A threonine on one strand of the target, a YlzJ-like protein from Bacilli, marks the binding site: its backbone hydrogen-bonds to the backbone of CDR-H3 in the starting antibody Fv.

Target sequence: MILYTPLTQEEIFPEEENTNREYITYEGRSICVDKTAEGRYQLVQLLSTDPQDFLDDKFTPGRILP

Starting Fv: VH: EVQLVESGGGLVQPGRSLRLSCTASGFSLTYEYMSWVRQAPGKGLEWVAEITDDDGNIHTEYAESVKGRFTISRDDSKSIVYLQMNSLRTEDTALYYCTRTDFELIKETKTIYTYMDVWGKGTTVTVSS VL: DIQMTQSPSSVSASVGDRVTITCRASQSIGSALNWYQQKPGKAPKLLIYAASYLQSGVPSRFSGSGSGTDFTLTISSLQPEDFASYFCQQRFSTPYTFGGGTKVEME

This is the structural model for those sequences.
Amino acid sequence: MILYTPLTQEEIFPEEENTNREYITYEGRSICVDKTAEGRYQLVQLLSTDPQDFLDDKFTPGRILP
Amino acid sequence: EVQLVESGGGLVQPGRSLRLSCTASGFSLTYEYMSWVRQAPGKGLEWVAEITDDDGNIHTEYAESVKGRFTISRDDSKSIVYLQMNSLRTEDTALYYCTRTDFELIKETKTIYTYMDVWGKGTTVTVSS
Amino acid sequence: DIQMTQSPSSVSASVGDRVTITCRASQSIGSALNWYQQKPGKAPKLLIYAASYLQSGVPSRFSGSGSGTDFTLTISSLQPEDFASYFCQQRFSTPYTFGGGTKVEME
């Protein structure tokens, strides 16, 4: 079975001028986030090589982080 | 002033149920991470459960000792967090605190760190025959 | 689960003493370690987050250090109001476990 992950595609073709995105660590994992209008961080992409991490609700794309 | 007030504790027999309430004031529950932490008599602290609601997407986590028996929930319109405790056991006897989790992105480490910055005074649950 | 081993379980000290409390994690937690103070009959109060960052309003005699698995809370000169129990908590991953606590009591 081939696992598709949007995380890999964004790593291959990052936007050079996208200064709204930050790469940070959350709960021991590297993630890409956008800052919301309310000043919180929204998860854009999980940067992981462990397929189990993509099943963890903590790292669901679109989730508003603390 | 930011404040958390717990209620609903009491004496119950094993196998019974109890619902705790945590009333929040001075802030909105929207996007906030809220938790329950308990402390058995003369013992240390144990994290029990955590809830957030990000625009209708409810996220919860539980300690293994309570998973399947306890349910954390919230009513943002009333600013209340609940802990439904079913199938209570004597080892659930404790003072139950409601807490708010805050966070900071620390630039030096590029890491989000979380901490429990607001605590209520707690409500006592005693499970005894 | 990440186990947090806190030591000592109690310490007898006098006003003015330097008190050191340690906390050891069963795996690396980076700097995701918080310290709380609890006085009898009261809720815990946050002292330090992210291993070494002092919460607003906490006196500067409190300091934290460490990363990875070994962490230290230091009270540089113990004051009467510092006789209390102290707990560490890891925030690296759920369940967010606490250490067993250290009771600091008057000699």

Numbering is sequential along each chain. Binder residues carry VH or VL, and unprefixed residues belong to the target. The threonine, T25, is joined in the site by hydrophobic I24, Y26, Y41, I64 and P66 and charged E27, R40, D57, K58 and R63. All structures and binding effects described here are computed predictions, not measurements. Each step edits the parent sequence, meaning the best design so far.

## Step 1: VH 105 and VL 92

VH L105->F with VL F92->Y improves predicted affinity for the target. In CDR-H3, the phenylalanine stays against I24 but lacks leucine's contact with Y41. In CDR-L3, the tyrosine keeps G28, spreads onto E27 and R29, and hydrogen-bonds to R29 through its backbone. VH T52 and VH D54 also gain polar bonds to R63. The broader interface may explain the gain, though neither edit is isolated. Both are carried forward.

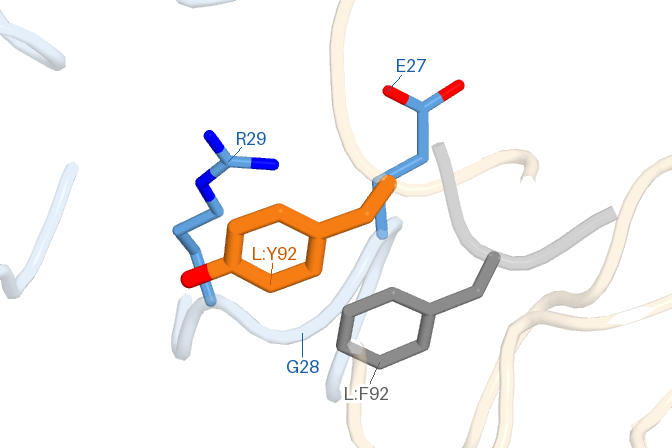
VL F92->Y, with the old side chain in gray, the new one in orange and target E27, G28 and R29 in blue. Only one of the repeated predictions is pictured each time, with dashes for its possible hydrogen bonds; the text counts only contacts that most of the models share.

## Step 2: VH 33 and VL 91

When VH Y33->T and VL R91->K are modeled, the complex is stabilized. The CDR-H1 tyrosine rests on P66 and bonds to the I64 backbone, whereas threonine only grazes P66. VL 91 loses a marginal contact with E27. Elsewhere, VH F103 meets R40 and VH T114 meets P66, while the recent bonds to R63 disappear. A smaller VH 33 may let CDR-H3 settle closer. Both edits are kept.

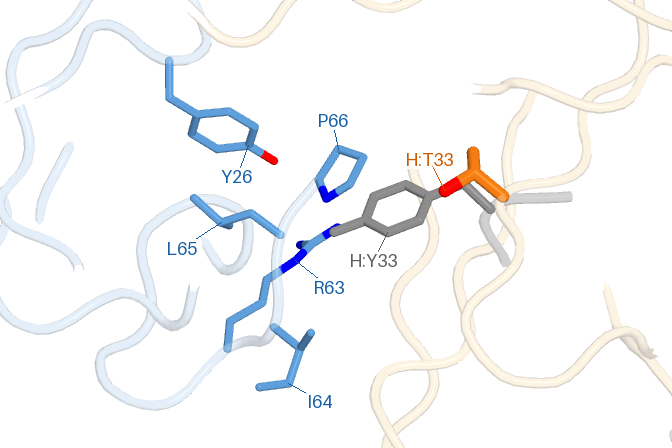
VH Y33->T near target R63, I64 and P66.

## Step 3: VH 112

With VH I112->L in place, the target is predicted to be engaged far better than by the parent sequence. This CDR-H3 residue keeps its backbone pairing with T25 and its contacts with Y41 and L65, but shifts from I24 to Y26. Leucine branches farther from the backbone than isoleucine, which probably lets it fit Y26, Y41 and L65 at once. The edit joins the parent sequence.

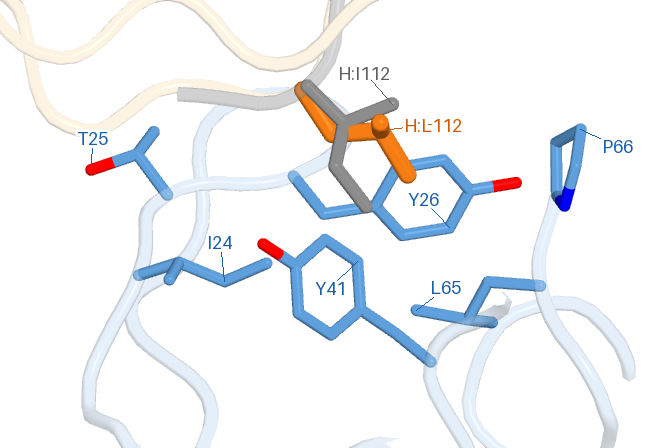
VH I112->L among target I24, Y26, Y41 and L65.

## Step 4: VH 112

Once VH L112->R is introduced, the Fv is predicted to become a far weaker binder. Arginine retains T25, Y26 and L65 and bonds to the P66 backbone, but leaves Y41. VH F103 also parts from R40 and P66, and the VH E50 salt bridge to K58 breaks. Placing a charge among hydrophobic side chains likely costs more than the new bond returns. Leucine stays.

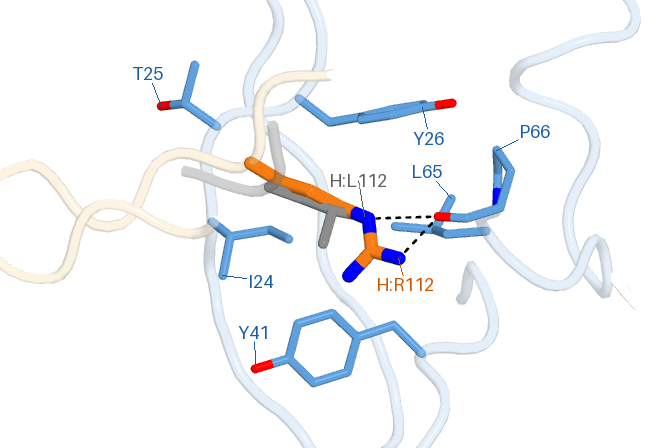
VH L112->R among target Y26, Y41, L65 and P66.

## Step 5: VH 31 and VH 111

VH Y31->E with VH T111->H weakens predicted affinity. The CDR-H1 tyrosine lies against R40 and I64, while glutamate hardly reaches R40 despite its complementary charge. In CDR-H3, histidine contacts T25 as threonine does. Lost aromatic packing is a plausible cause, but the histidine may contribute. Neither edit is kept.

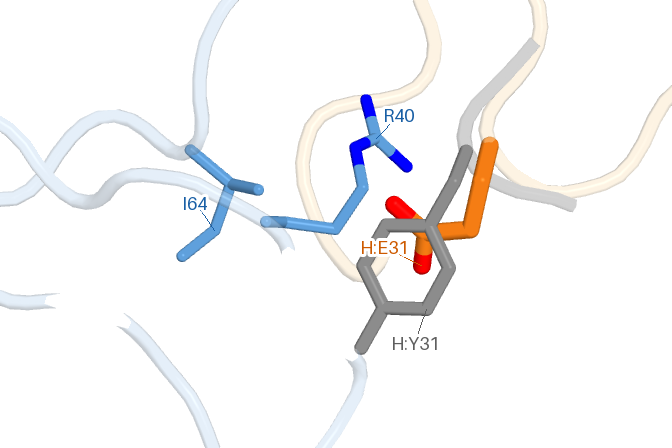
VH Y31->E beside target R40 and I64.

## Step 6: VH 59 and VH 110

When VH H59->Q and VH K110->T are modeled, the complex is strongly destabilized. The CDR-H2 histidine hydrogen-bonds to D57 and sits against D57 and R63, which glutamine merely brushes. VH 110 keeps its backbone bond to T25, while VL Y96 loses its packing against E27. The contacts suggest that the histidine ring is the larger loss, without proving it. Both edits are dropped.

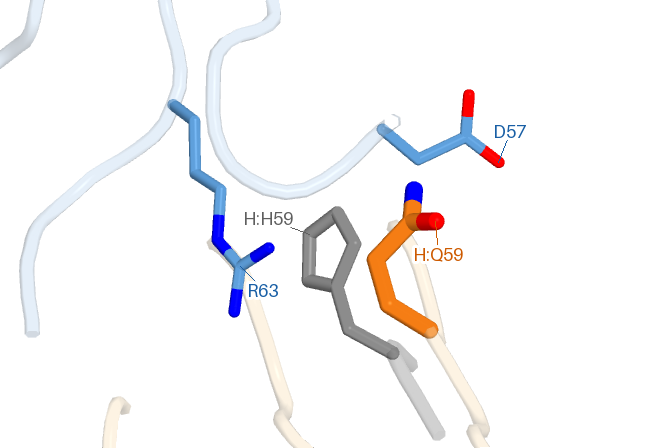
VH H59->Q beside target D57 and R63.

## Step 7: VH 28 and VH 54

With VH S28->T and VH D54->Y in place, predicted engagement is worse than for the parent sequence. VH 28, in CDR-H1, has no lasting target contact in either form. In CDR-H2, tyrosine trades aspartate's bond to the I64 backbone for bonds to T36 and E38. It also covers R40 and I64, which VH Y31 vacates, suggesting that the rings compete for one surface. The parent sequence stands.

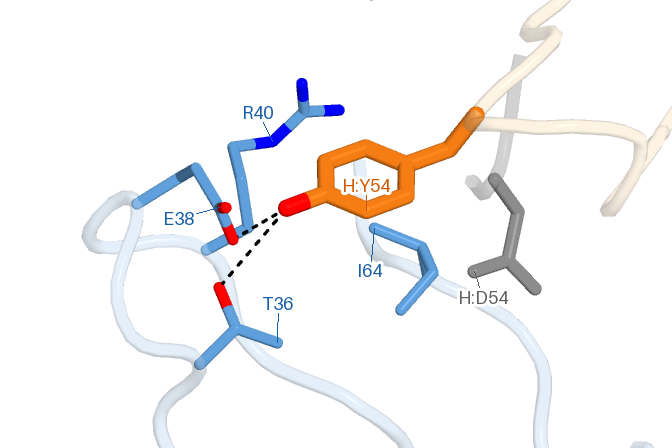
VH D54->Y near target T36, E38, R40 and I64, with the old binder laid onto the new pose.

## Step 8: VL 91

Once VL K91->G is introduced, the Fv is expected to bind far more weakly. The CDR-L3 lysine only skims E27 and glycine makes no stable contact, so direct contacts do not explain the result. Glycine may loosen the loop and shift the interface, consistent with VH Y31 leaving R40 and I64 and VH E50 leaving K58. Lysine is retained.

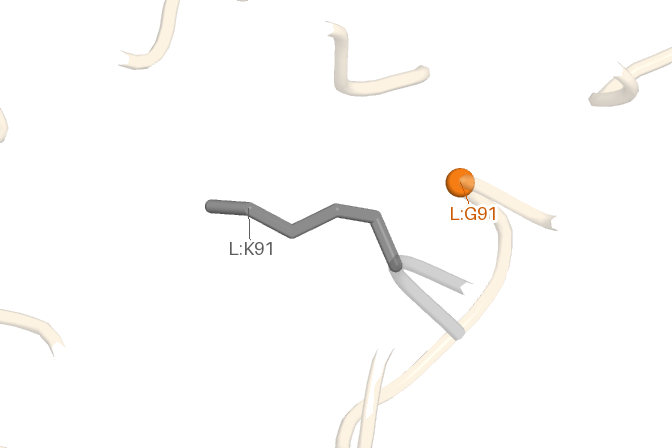
VL K91->G, with no target residue close enough to draw.

## Step 9: VH 31 and VH 112

VH Y31->N with VH L112->I sharply weakens predicted affinity. Asparagine loses I64 and keeps only a faint contact with R40. Isoleucine holds T25, Y26 and L65, but exchanges Y41 for I24 and P66. VH E50 and VL Y96 also lose their bonds to K58. Step 3 implicates the isoleucine, although the asparagine may add to the loss. Neither is adopted.

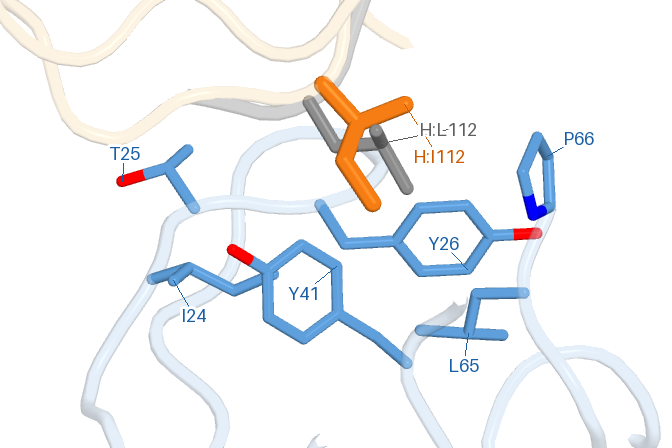
VH L112->I among target I24, Y26, Y41, L65 and P66.

## Step 10: VH 54 and VL 96

When VH D54->Y and VL Y96->Q are modeled, the complex is greatly destabilized. VH Y54 again gives up the I64 backbone bond, bonds to E38 and takes the place of VH Y31 on R40 and I64. In CDR-L3, glutamine replaces none of tyrosine's hydrogen bonds to E27 and K58. The larger drop than in step 7 suggests that VL Y96 matters. Both edits are discarded.

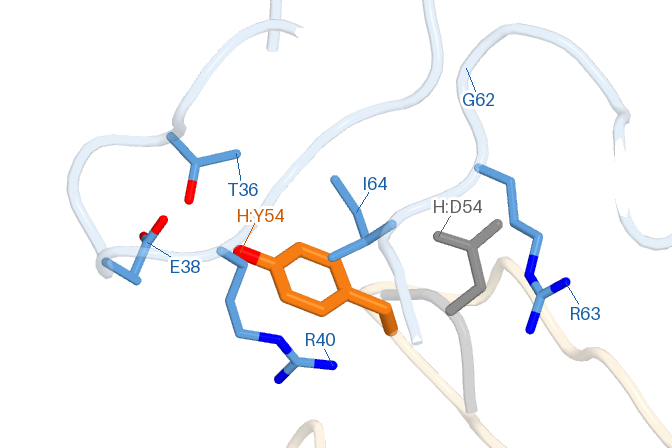
VH D54->Y near target E38, R40, R63 and I64.

## Step 11: VH 31 and VH 105

With VH Y31->Q and VH F105->L in place, the target is predicted to be engaged about as well as by the parent sequence. Glutamine loses I64 but stays against R40 and bonds to it through its own backbone. Leucine covers I24 and Y41, as phenylalanine now does in the parent. Both replacements appear tolerated, though opposing effects could cancel. The parent sequence is unchanged.

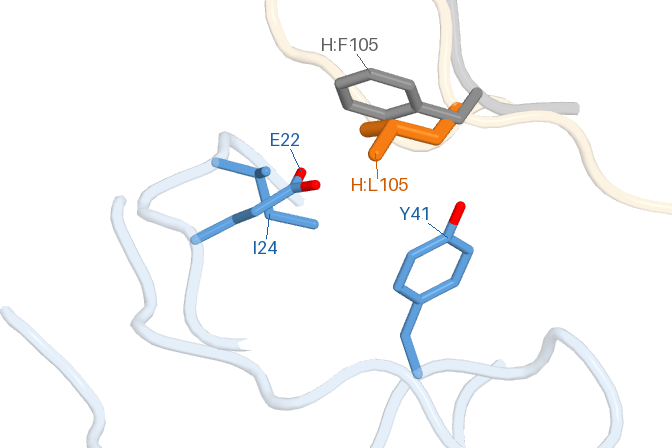
VH F105->L beside target E22, I24 and Y41.

## Step 12: VH 105

Once VH F105->W is introduced, the Fv becomes a much weaker binder in the prediction. Tryptophan still contacts I24 and Y41, but VH L112 loses Y26. The larger ring may crowd CDR-H3 and disturb the leucine's fit. Phenylalanine stays.

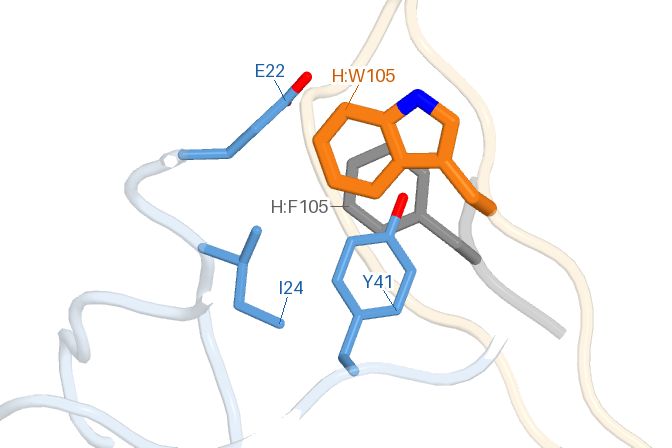
VH F105->W beside target E22, I24 and Y41.

## Step 13: VL 92

VL Y92->R leaves predicted affinity about as it is. Arginine rests on G28 as tyrosine does, while bringing a positive charge near R29. The flexible side chains and surrounding solvent may soften that repulsion. The edit is not carried forward.

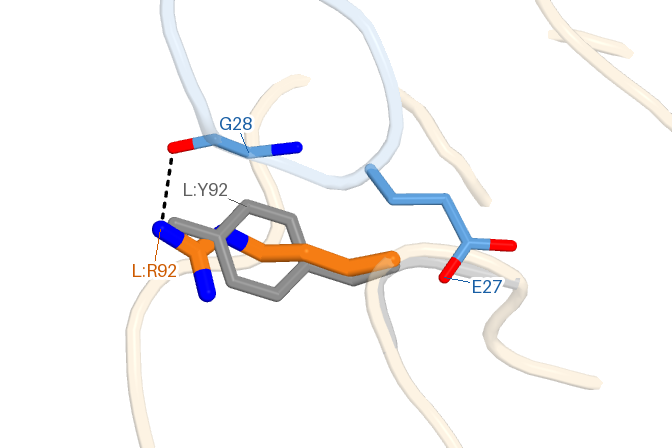
VL Y92->R beside target E27 and G28.

## Step 14: VH 50 and VH 110

When VH E50->L and VH K110->V are modeled, the complex is destabilized. Leucine in CDR-H2 cannot form glutamate's salt bridge with K58 and finds no other steady partner. Valine preserves the T25 backbone bond and adds contact with I24, but VH L112 loses L65 and VH H59 loses its packing against D57. The missing charge pair is a likely contributor. Neither edit is kept.

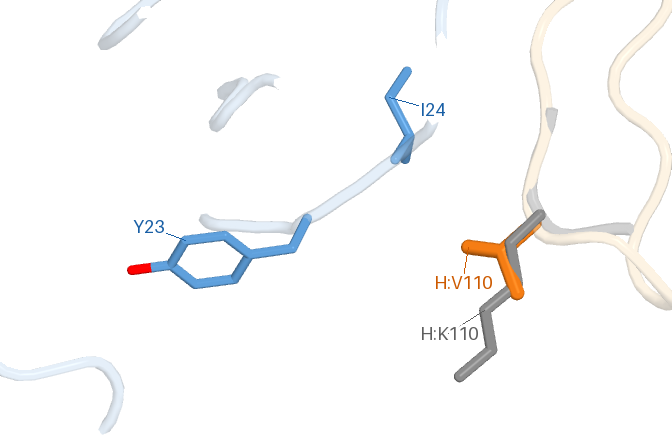
VH K110->V beside target Y23 and I24.

## Step 15: VH 54 and VH 112

With VH D54->N and VH L112->I in place, computed engagement is far worse than for the parent sequence. Asparagine reproduces aspartate's contacts with R63 and I64, without the charge. Isoleucine gains I24 but loses L65, and VH E50 and VL Y96 again release K58. The poorer fit at VH 112 agrees with step 3, though the lost charge may also count. Both edits are dropped.

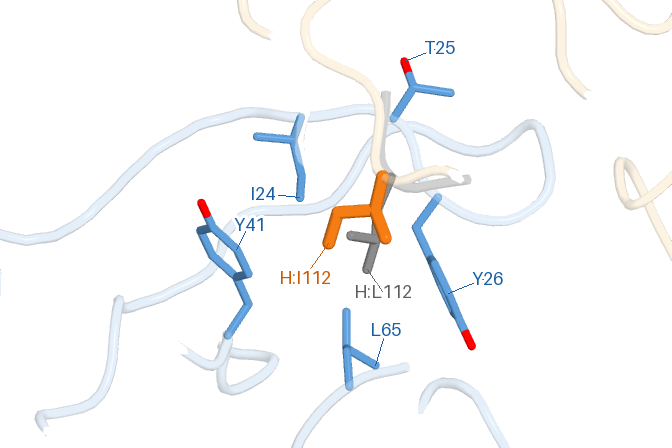
VH L112->I among target I24, Y26, Y41 and L65.

## The final design and the target's preferences

The best design comes from step 3 and is predicted to bind far better than the starting Fv. It carries VH Y33->T, VH L105->F, VH I112->L, VL R91->K and VL F92->Y.

Final Fv: VH: EVQLVESGGGLVQPGRSLRLSCTASGFSLTYETMSWVRQAPGKGLEWVAEITDDDGNIHTEYAESVKGRFTISRDDSKSIVYLQMNSLRTEDTALYYCTRTDFEFIKETKTLYTYMDVWGKGTTVTVSS VL: DIQMTQSPSSVSASVGDRVTITCRASQSIGSALNWYQQKPGKAPKLLIYAASYLQSGVPSRFSGSGSGTDFTLTISSLQPEDFASYFCQQKYSTPYTFGGGTKVEME

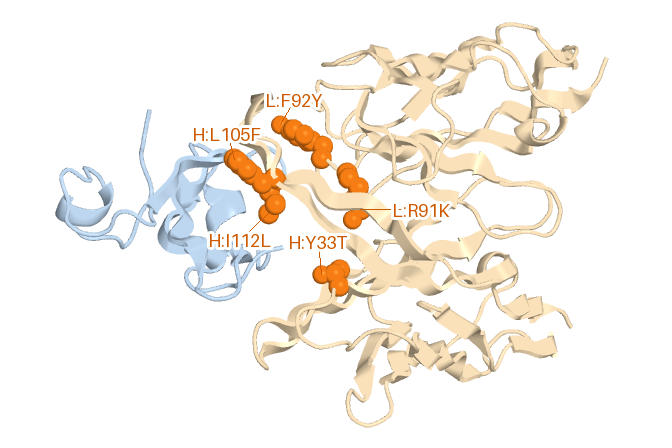
The final complex, with the target in pale blue, the binder in pale orange and side chains that differ from the start as orange spheres.

The predictions favor a CDR-H3 that pairs with the T25 backbone through VH 110 and VH 112, with leucine at VH 112 reaching Y26, Y41 and L65 together. Beside it, I24 and Y41 suit phenylalanine or, apparently, leucine at VH 105, while VH F103 and VH T114 cover P66.

Around this core, the evidence comes mostly from paired edits. It favors tyrosine or perhaps glutamine at VH 31 against R40, glutamate at VH 50 for K58, a compact aspartate at VH 54 for the I64 backbone, histidine at VH 59 for D57, and tyrosine at VL 96 for E27 and K58. VL 92 accepts tyrosine or arginine.

The predictions most clearly disfavor isoleucine or arginine at VH 112, tryptophan at VH 105 and glycine at VL 91. With less certainty, they also argue against tyrosine at VH 54 and glutamate or asparagine at VH 31.